Designing a minibinder against a DUF6756 family protein

Target, a DUF6756 family protein: MDTVVDEIRNAVAVLKLPQDAMCLLPDGQSLEVFNSALNRFVSGGDRAWWWESFREPGASVQFSNGDGWKYLPSIAPSENEKVWFVAEESALPHYPVFETTPRIASEVISQCYAFEYYLVAKDLSWLICETHHNVVCAIGPLVEQRLRDNAV

Starting minibinder: MEPIREVIARILEEAREEGLSVDETFREIAEASRRSFEEADDPEAAAEEAREEYERAAASYPYLSPRERDIVYAEAWRAFGSHGLEEELERLRR

Structure prediction before any mutation:
């Protein structure tokens, strides 16, 4: 019953991506990654809309065309680095987590209806997300600077 | 194919009878909206019609809290934002 996971799987199929390009973690691993990211970045532990309670201010840019996801490859430290992709899904006790790259994530998002997501470095050194207000947020010195550079 | 207005009316009636939260109710309305225009012969027209009915459904709740209003907007954004309807959705943020 996970509509976001179904949309992501359909996007992978439509894009003819390899099966391992956007890999859903087993539920136990998803929970561990989810809790680690939440603890690292979010004060108070609220699982939804993390940007409302980030521990650090980070950087934020509004993309009025709703196309901030196109810039994930240029904001992330490396467009081909393996990262965690946390897809917000209110129907589940924790969000599904995929392993992918910033480039693949951007391609997959282009084929989905809008949803909140959190792109997270595996070492938890940075986070990039997109809010339902078309705002991209970034936490981490390099990604913050790159996000600001895409605003101009 | 059932008109989206009738589907939404049924969802609202069920939500009232079962005491569903705004979150649960508008998640269902948003999903029904997406299905209606994904299967339509004219998806752009169907998305605009579904957006209008979504707004009508939201208007039937006269006393939403600020948090509930943001939920209604977030669900609309998920359903319609990918289809270039952001300007039309701004009324829901009120």
């Amino acid at each position: 019953m996970d509509t976001v996971v179904d949309e992501i799987r359909n996007a992978v199929a439509v894009l003819k991506l390899p099966q391992d390009a956007m890999c859903l973690l087993p539920d136990g691993q998803s929970l561990e990654v989810f809790n680690s990211a939440l603890n690292r970045f979010v004060s108070g532990g609220d699982r939804a809309w993390w940007w409302e309670s980030f521990r650090e201010p980070g950087a934020s840019v509004q993309f009025s065309n709703g196309d901030g996801w196109k810039y994930l490859p240029s904001i992330a430290p490396s467009e081909n680095e393996k990262v965690w992709f946390v897809a917000e899904e209110s129907a589940l006790p924790h969000y599904p987590v995929f392993e992918t790259t910033p480039r693949i994530a951007s391609e997959v998002i282009s084929q989905c209806y809008a949803f909140e997501y959190y792109l997270v470095a595996k070492d938890l050194s940075w986070l990039i997300c997109e809010t339902h207000h078309n705002v991209v947020c970034a936490i981490g010195p390099l990604v913050e600077q790159r996000l600001r550079d895409n605003a101009v | 194919m059932e008109p989206i207005r009738e589907v939404i009316a049924r969802i609202l009636e069920e939500a009232r009878e079962e005491g569903l939260s705004v979150d649960e109710t508008f998640r269902e309305i948003a999903e029904a909206s997406r299905r209606s225009f994904e299967e339509a012969d004219d998806p752009e027209a169907a998305a605009e019609e579904a957006r209008e009915e979504y707004e009508r459904a939201a208007a039937s709740y006269p006393y939403l809290s600020p948090r509930e209003r943001d939920i209604v907007y977030a669900e609309a954004w998920r359903a319609f934002g990918s289809h270039g309807l952001e300007e039309e959705l701004e009324r829901l943020r009120r």

All structures and outcomes here were computed predictions, not measurements.

1. After the Y73A and A74E replacements, the interface was predicted to be far less stable than in the starting design. Both positions sat on binder helix 4, where Tyr73 had rested against the target's His132 and His133, and Ala74 against His132. The variant could not be placed reliably on the target, so its contacts were unknown. Removing most of one side chain while putting a charge beside it may have spoiled the fit to these histidines, but the two effects could not be separated. The starting design remained the current lead.

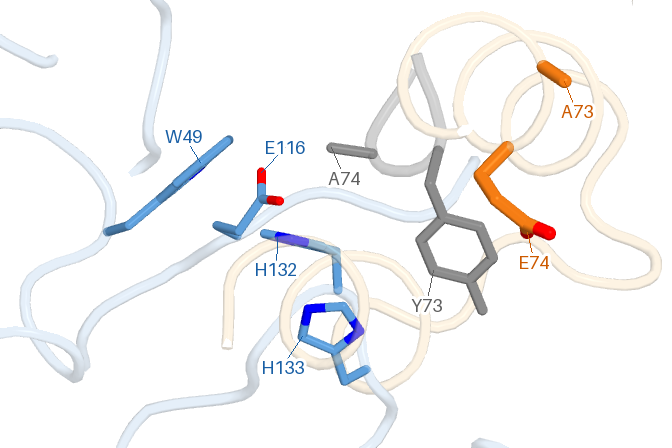
Y73A and A74E laid onto the earlier pose, with old side chains gray, new ones orange, and the target's Trp49, Glu116, His132 and His133 blue. The close-ups each come from a single predicted structure, whose polar contacts are dashed; the discussion ignores those that don't recur across predictions.

2. Relative to the current lead, D70L made the design a far poorer predicted binder. Asp70, on binder helix 4, had touched the target's Trp49 and lain near its Glu52. Leucine removed that pairing of negative charges, yet no dependable binding mode emerged. Aspartate's compact shape or its ability to accept hydrogen bonds probably outweighed any repulsion, and it stayed.

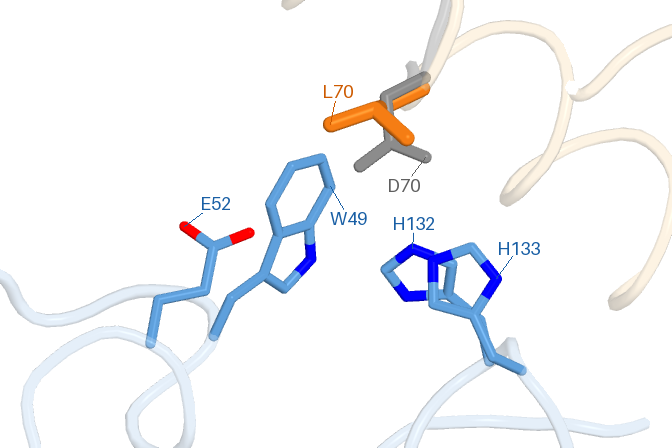
D70L overlaid on the earlier pose beside the target's Trp49, Glu52, His132 and His133.

3. Next came H83F with E86N, and the predicted call was enhanced binding. On binder helix 4, neither His83 nor its phenylalanine replacement held a consistent target contact at this step. On helix 5, Glu86 had grazed the target's Asn134, while Asn86 had no lasting partner. These contacts did not explain the gain. Both replacements were carried forward.

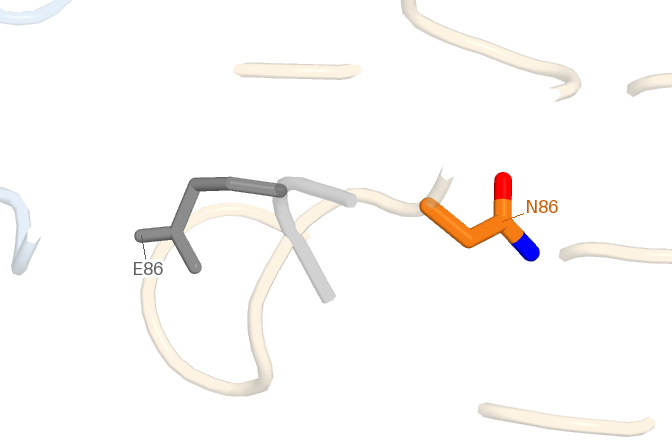
E86N with the old binder laid onto the new pose, and no target residue near enough to draw.

4. When A74Y was examined, modelled binding was enhanced. In the current lead, the binder's Ala74 had touched the target's Trp49 and His132. Tyrosine kept both contacts and added a hydrogen bond to the target's Glu88, suggesting that the site had room for a ring and rewarded a polar tip. The gain came although the binder lost a hydrogen bond from Arg27 to target Ser90 and a salt bridge from Arg78 to target Glu116. Tyr74 joined the current lead.

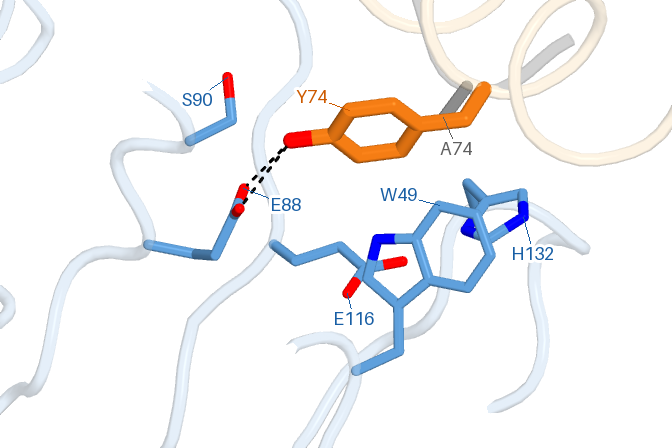
A74Y among the target's Trp49, Glu88, Ser90, Glu116 and His132.

5. The variant with R27S and W77Y was predicted to bind far worse. Arg27, on binder helix 2, had by now only brushed the target's Ser90. Trp77, on binder helix 4, had nestled against the target's Ala114, Phe115, Glu116, Thr131 and His132 and hydrogen-bonded to its Asn134. The variant had no trustworthy placement and was dropped. Losing the broad indole ring seemed the likelier cause, though neither replacement was tested alone.

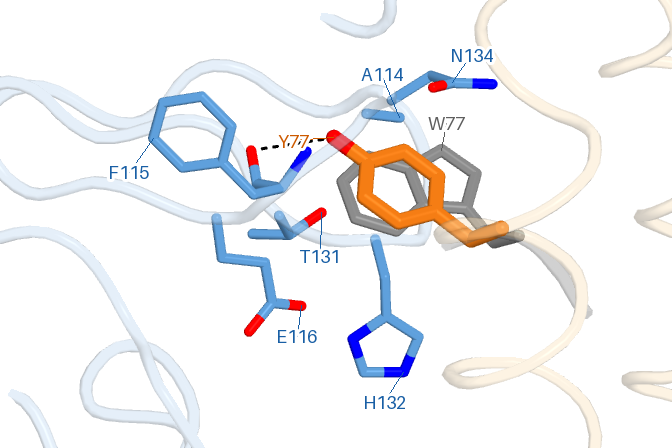
W77Y with the target's Ala114, Phe115, Glu116, Thr131, His132 and Asn134.

6. After W77Y with R78T, the computed interface was much less stable. Arg78, next to the tryptophan on binder helix 4, had made only glancing contact with the target's Tyr113 and Ala114. Again the binder's position was uncertain, and the current lead stood. Since this step shared W77Y with the previous one, the simplest inference was that tyrosine could not reproduce tryptophan's shape and hydrogen-bond geometry.

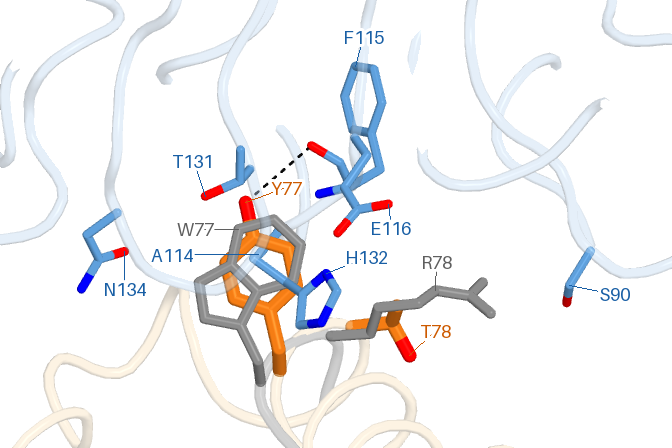
W77Y and R78T near the target's Ser90, Ala114, Phe115, Glu116, Thr131, His132 and Asn134.

7. Compared with the current lead, W77T with R78N gave a much poorer predicted binder. No reliable complex emerged, and neither replacement was kept. Threonine can form hydrogen bonds, but it was presumably too short to span the target surface that the binder's Trp77 had covered, including Phe115 and His132. Losing the binder's Arg78 may also have contributed.

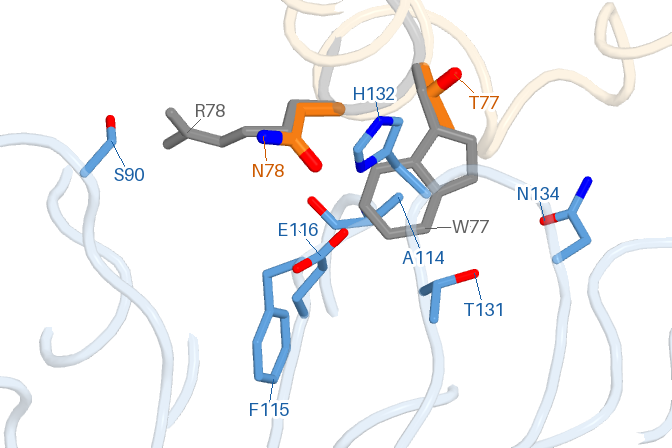
W77T and R78N on the earlier pose, near the target's Ser90, Ala114, Phe115, Glu116, Thr131, His132 and Asn134.

8. For R67K with S82A, both on binder helix 4, the predicted call was reduced binding. Lys67, like the arginine before it, lay against the target's Trp49 and formed a salt bridge with its Glu52. The binder's Ser82 had skimmed the target's Cys112, Tyr113 and Ala114, whereas Ala82 settled against Tyr113. Elsewhere, the binder's Tyr73 lost contact with target His133. With so much preserved, the contacts offered no clear cause. The pair was discarded.

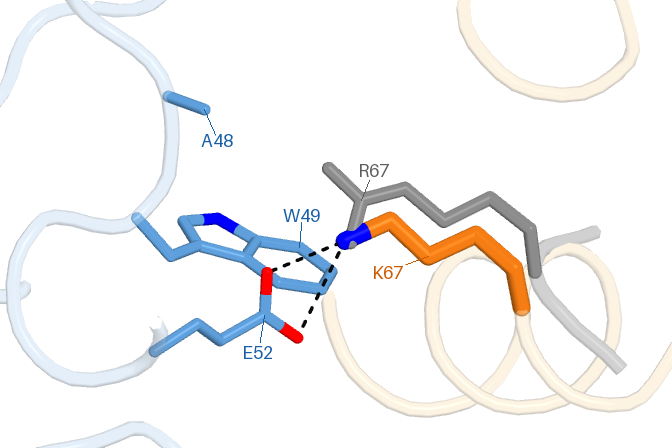
R67K beside the target's Ala48, Trp49 and Glu52.

9. This step examined R51L with I71E, and predicted binding was enhanced. Position 51, on binder helix 3, had no persistent target contact with either side chain. Position 71, on helix 4, only grazed the target's Trp49 before and after. The contacts left the gain unexplained, and both replacements entered the current lead. The binder's Tyr73 again let go of target His133, which suggested that this contact was dispensable.

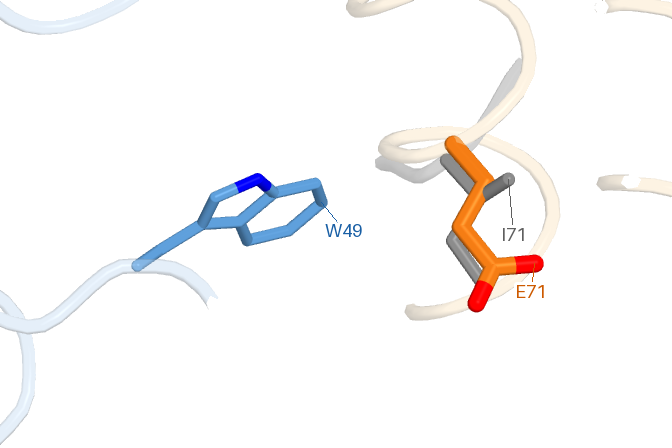
I71E next to the target's Trp49.

10. The variant carrying W77H and R93Y was computed to bind far worse. The binder's His77 kept the hydrogen bond to target Asn134 and the contact with His132, but no longer reached Ala114, Phe115, Glu116 or Thr131. On binder helix 5, Tyr93 still touched target His133 but lacked the hydrogen bond Arg93 had made to it. Elsewhere, the binder's Asp70 lost its packing against target His132, while its Glu38 and Tyr73 gained packing against target Tyr113 and His133, respectively. Either replacement could have been costly, but a hydrogen bond at position 77 was apparently not enough to sustain the interface. Neither was kept.

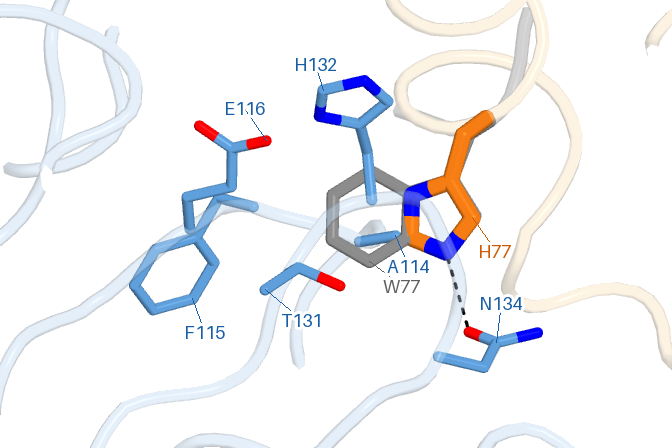
W77H with the target's Ala114, Phe115, Glu116, Thr131, His132 and Asn134.

11. Following R35W and Y74L, the modelled interface was far less stable. Arg35, on binder helix 2, had only brushed the target's Met1, and Trp35 found no regular partner. The binder's Leu74 still met the target's Trp49 and His132, but gave up tyrosine's contacts with Glu88 and Glu116, including the Glu88 hydrogen bond. The binder also shifted, and its Phe83 came away from target Tyr113. Hydrophobic bulk alone probably did not satisfy position 74, although R35W could have shared the blame. The current lead was unchanged.

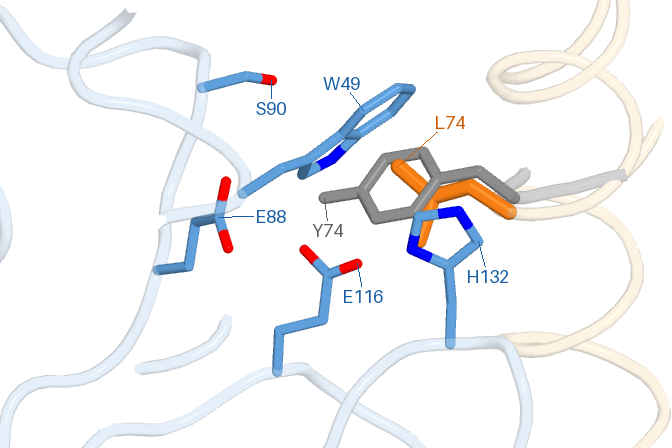
Y74L among the target's Trp49, Glu88, Ser90, Glu116 and His132.

12. Relative to the current lead, F83P gave a roughly equivalent predicted binder. The binder's Phe83 had by now been leaning on the target's Tyr113, a contact proline did not maintain. Its Trp77 also lost target Thr131 and the hydrogen bond to Asn134. In exchange, the binder's Arg34 gained a salt bridge to target Glu7, its Gly81 formed a backbone-to-backbone hydrogen bond with target Ala114, and its Asp70 no longer sat near target Glu52. Proline tends to disrupt helices, so a rearrangement with offsetting effects was plausible. Phe83 stayed.

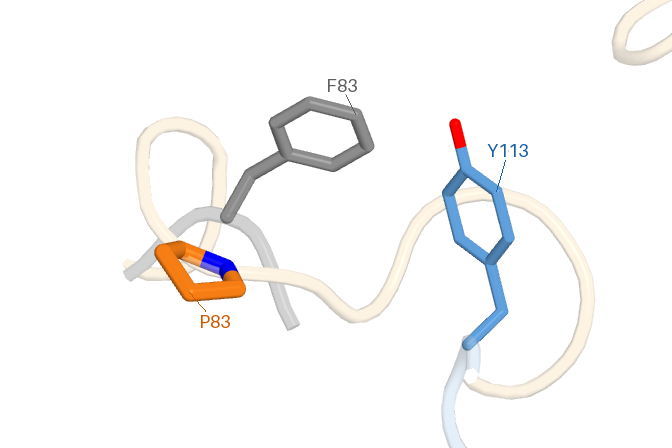
F83P beside the target's Tyr113.

13. Next came E38D with R78Q, and the predicted call was greatly reduced binding. Glu38, on binder helix 2, had hydrogen-bonded to the target's Tyr113. The binder's Arg78 had lightly touched the target's Glu89, Ser90, Tyr113 and Ala114. The variant found no convincing position and was dropped. Aspartate may have been too short for the hydrogen bond, or arginine's charge may have mattered near the target's acidic residues. Every variant lacking Arg78 had fared badly, but each carried another replacement too.

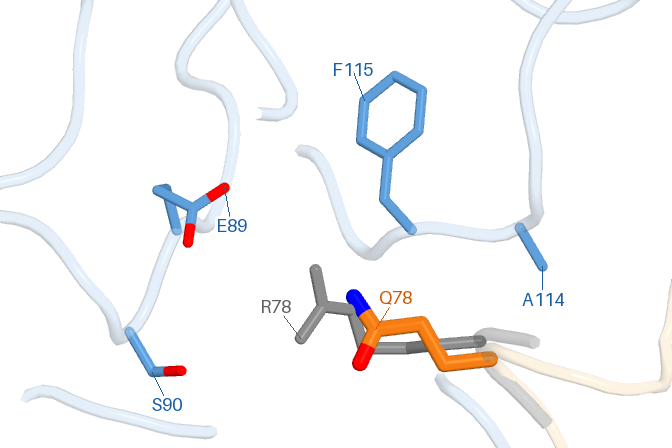
R78Q near the target's Glu89, Ser90, Ala114 and Phe115.

14. When E31M and Y73L were examined together, computed binding was enhanced. Glu31, on binder helix 2, had rested against the target's Met1, while Met31 made no sustained contact. The binder's Leu73 preserved tyrosine's packing against target His132, so an aromatic ring appeared unnecessary there. Its Arg34 also gained a salt bridge to target Glu7, which may have helped. Neither replacement could be credited alone, and both were carried forward.

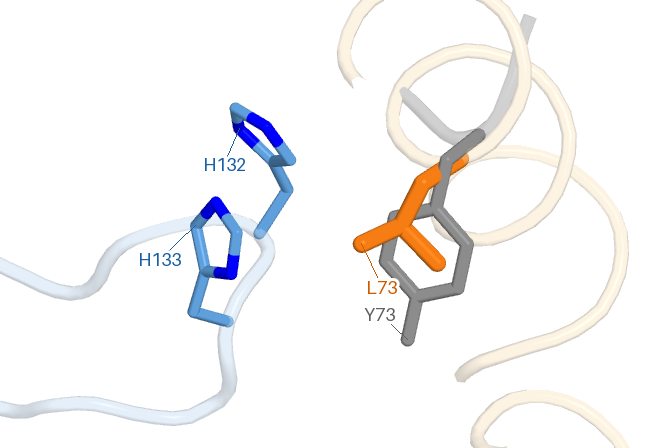
Y73L beside the target's His132 and His133.

15. The Y74R variant was predicted to bind far worse. The binder's Tyr74 had fitted among the target's Trp49, Glu88, Glu116 and His132, with its hydrogen bond to Glu88. Arginine might have paired with those glutamates, yet no credible binding mode emerged. The site seemed to prefer a rigid ring with a hydroxyl over a flexible, charged chain. Tyr74 was retained.

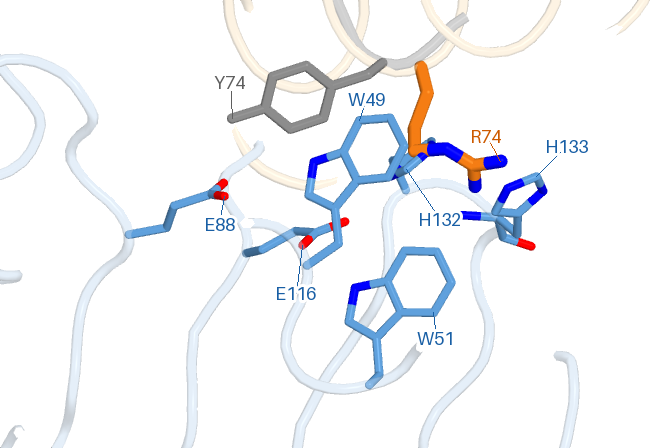
Y74R laid onto the earlier pose with the target's Trp49, Trp51, Glu88, Glu116, His132 and His133.

16. After F37Y, the interface was predicted to be about as stable as before. On binder helix 2, either ring lay against the target's Tyr113, and in the variant the neighbouring Glu38 also gained packing against that tyrosine. The added hydroxyl made no hydrogen bond to the target, which may explain why little changed. The current lead kept Phe37.

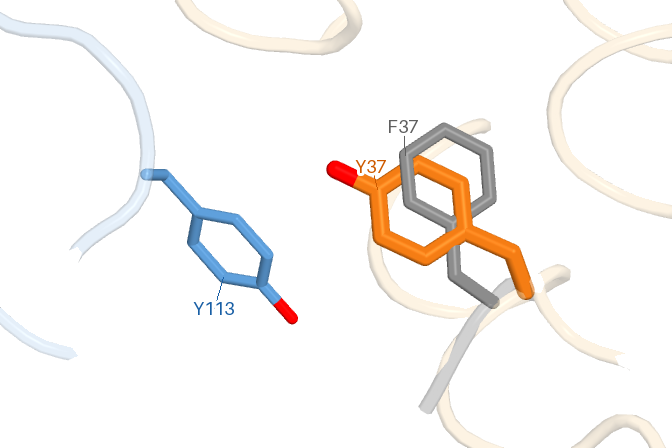
F37Y next to the target's Tyr113.

The best design came from step 14 and carried E31M, R51L, I71E, Y73L, A74Y, H83F and E86N. It was predicted to bind far better than the starting design, with a confidently modelled interface.

Final minibinder: MEPIREVIARILEEAREEGLSVDETFREIAMASRRSFEEADDPEAAAEEALEEYERAAASYPYLSPRERDEVLYEAWRAFGSFGLNEELERLRR

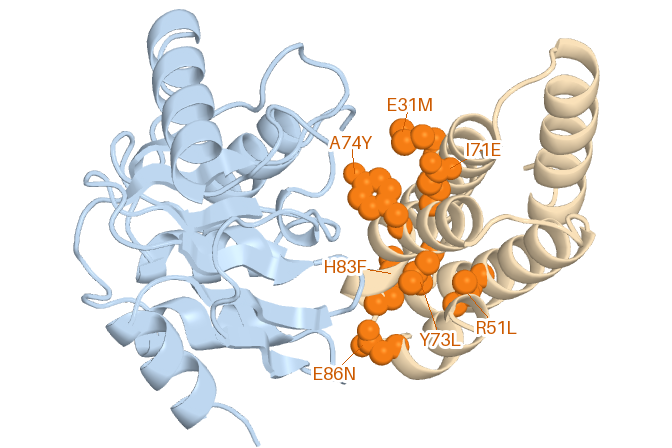
The whole final complex, with the target pale blue, the binder pale orange, and side chains that differ from the start as orange spheres.

Overall, the predictions favored a binder that laid helix 4 across the target's loops, anchored by Trp77 and Tyr74. Tryptophan covered the target's Ala114 to Glu116, Thr131 and His132 and hydrogen-bonded to Asn134, while tyrosine met the target's Trp49 and His132 and hydrogen-bonded to Glu88. Leucine sufficed at binder position 73. Position 70 favored aspartate over leucine, plausibly because it could hydrogen-bond to the target's His132 and His133, as it did in the final model.

Around that core, the favored design had salt bridges from Arg67 to target Glu52 and from Arg34 to target Glu7. It surrounded the target's Tyr113 with an aromatic ring at position 37, a hydrogen bond from Glu38, and packing from Ser82 and Phe83. On helix 5, Asn86 ended up hydrogen-bonded to the target's Asn134 and the backbone of its Asn65, and Arg93 to the backbone of target His132.

The predictions argued against smaller side chains at binder position 77, leucine or arginine at 74, and leucine at 70. They also urged caution in replacing Glu38, Arg67, Arg78, Ser82 or Arg93, although that evidence, like the evidence on position 77 and Leu74, came only from paired replacements.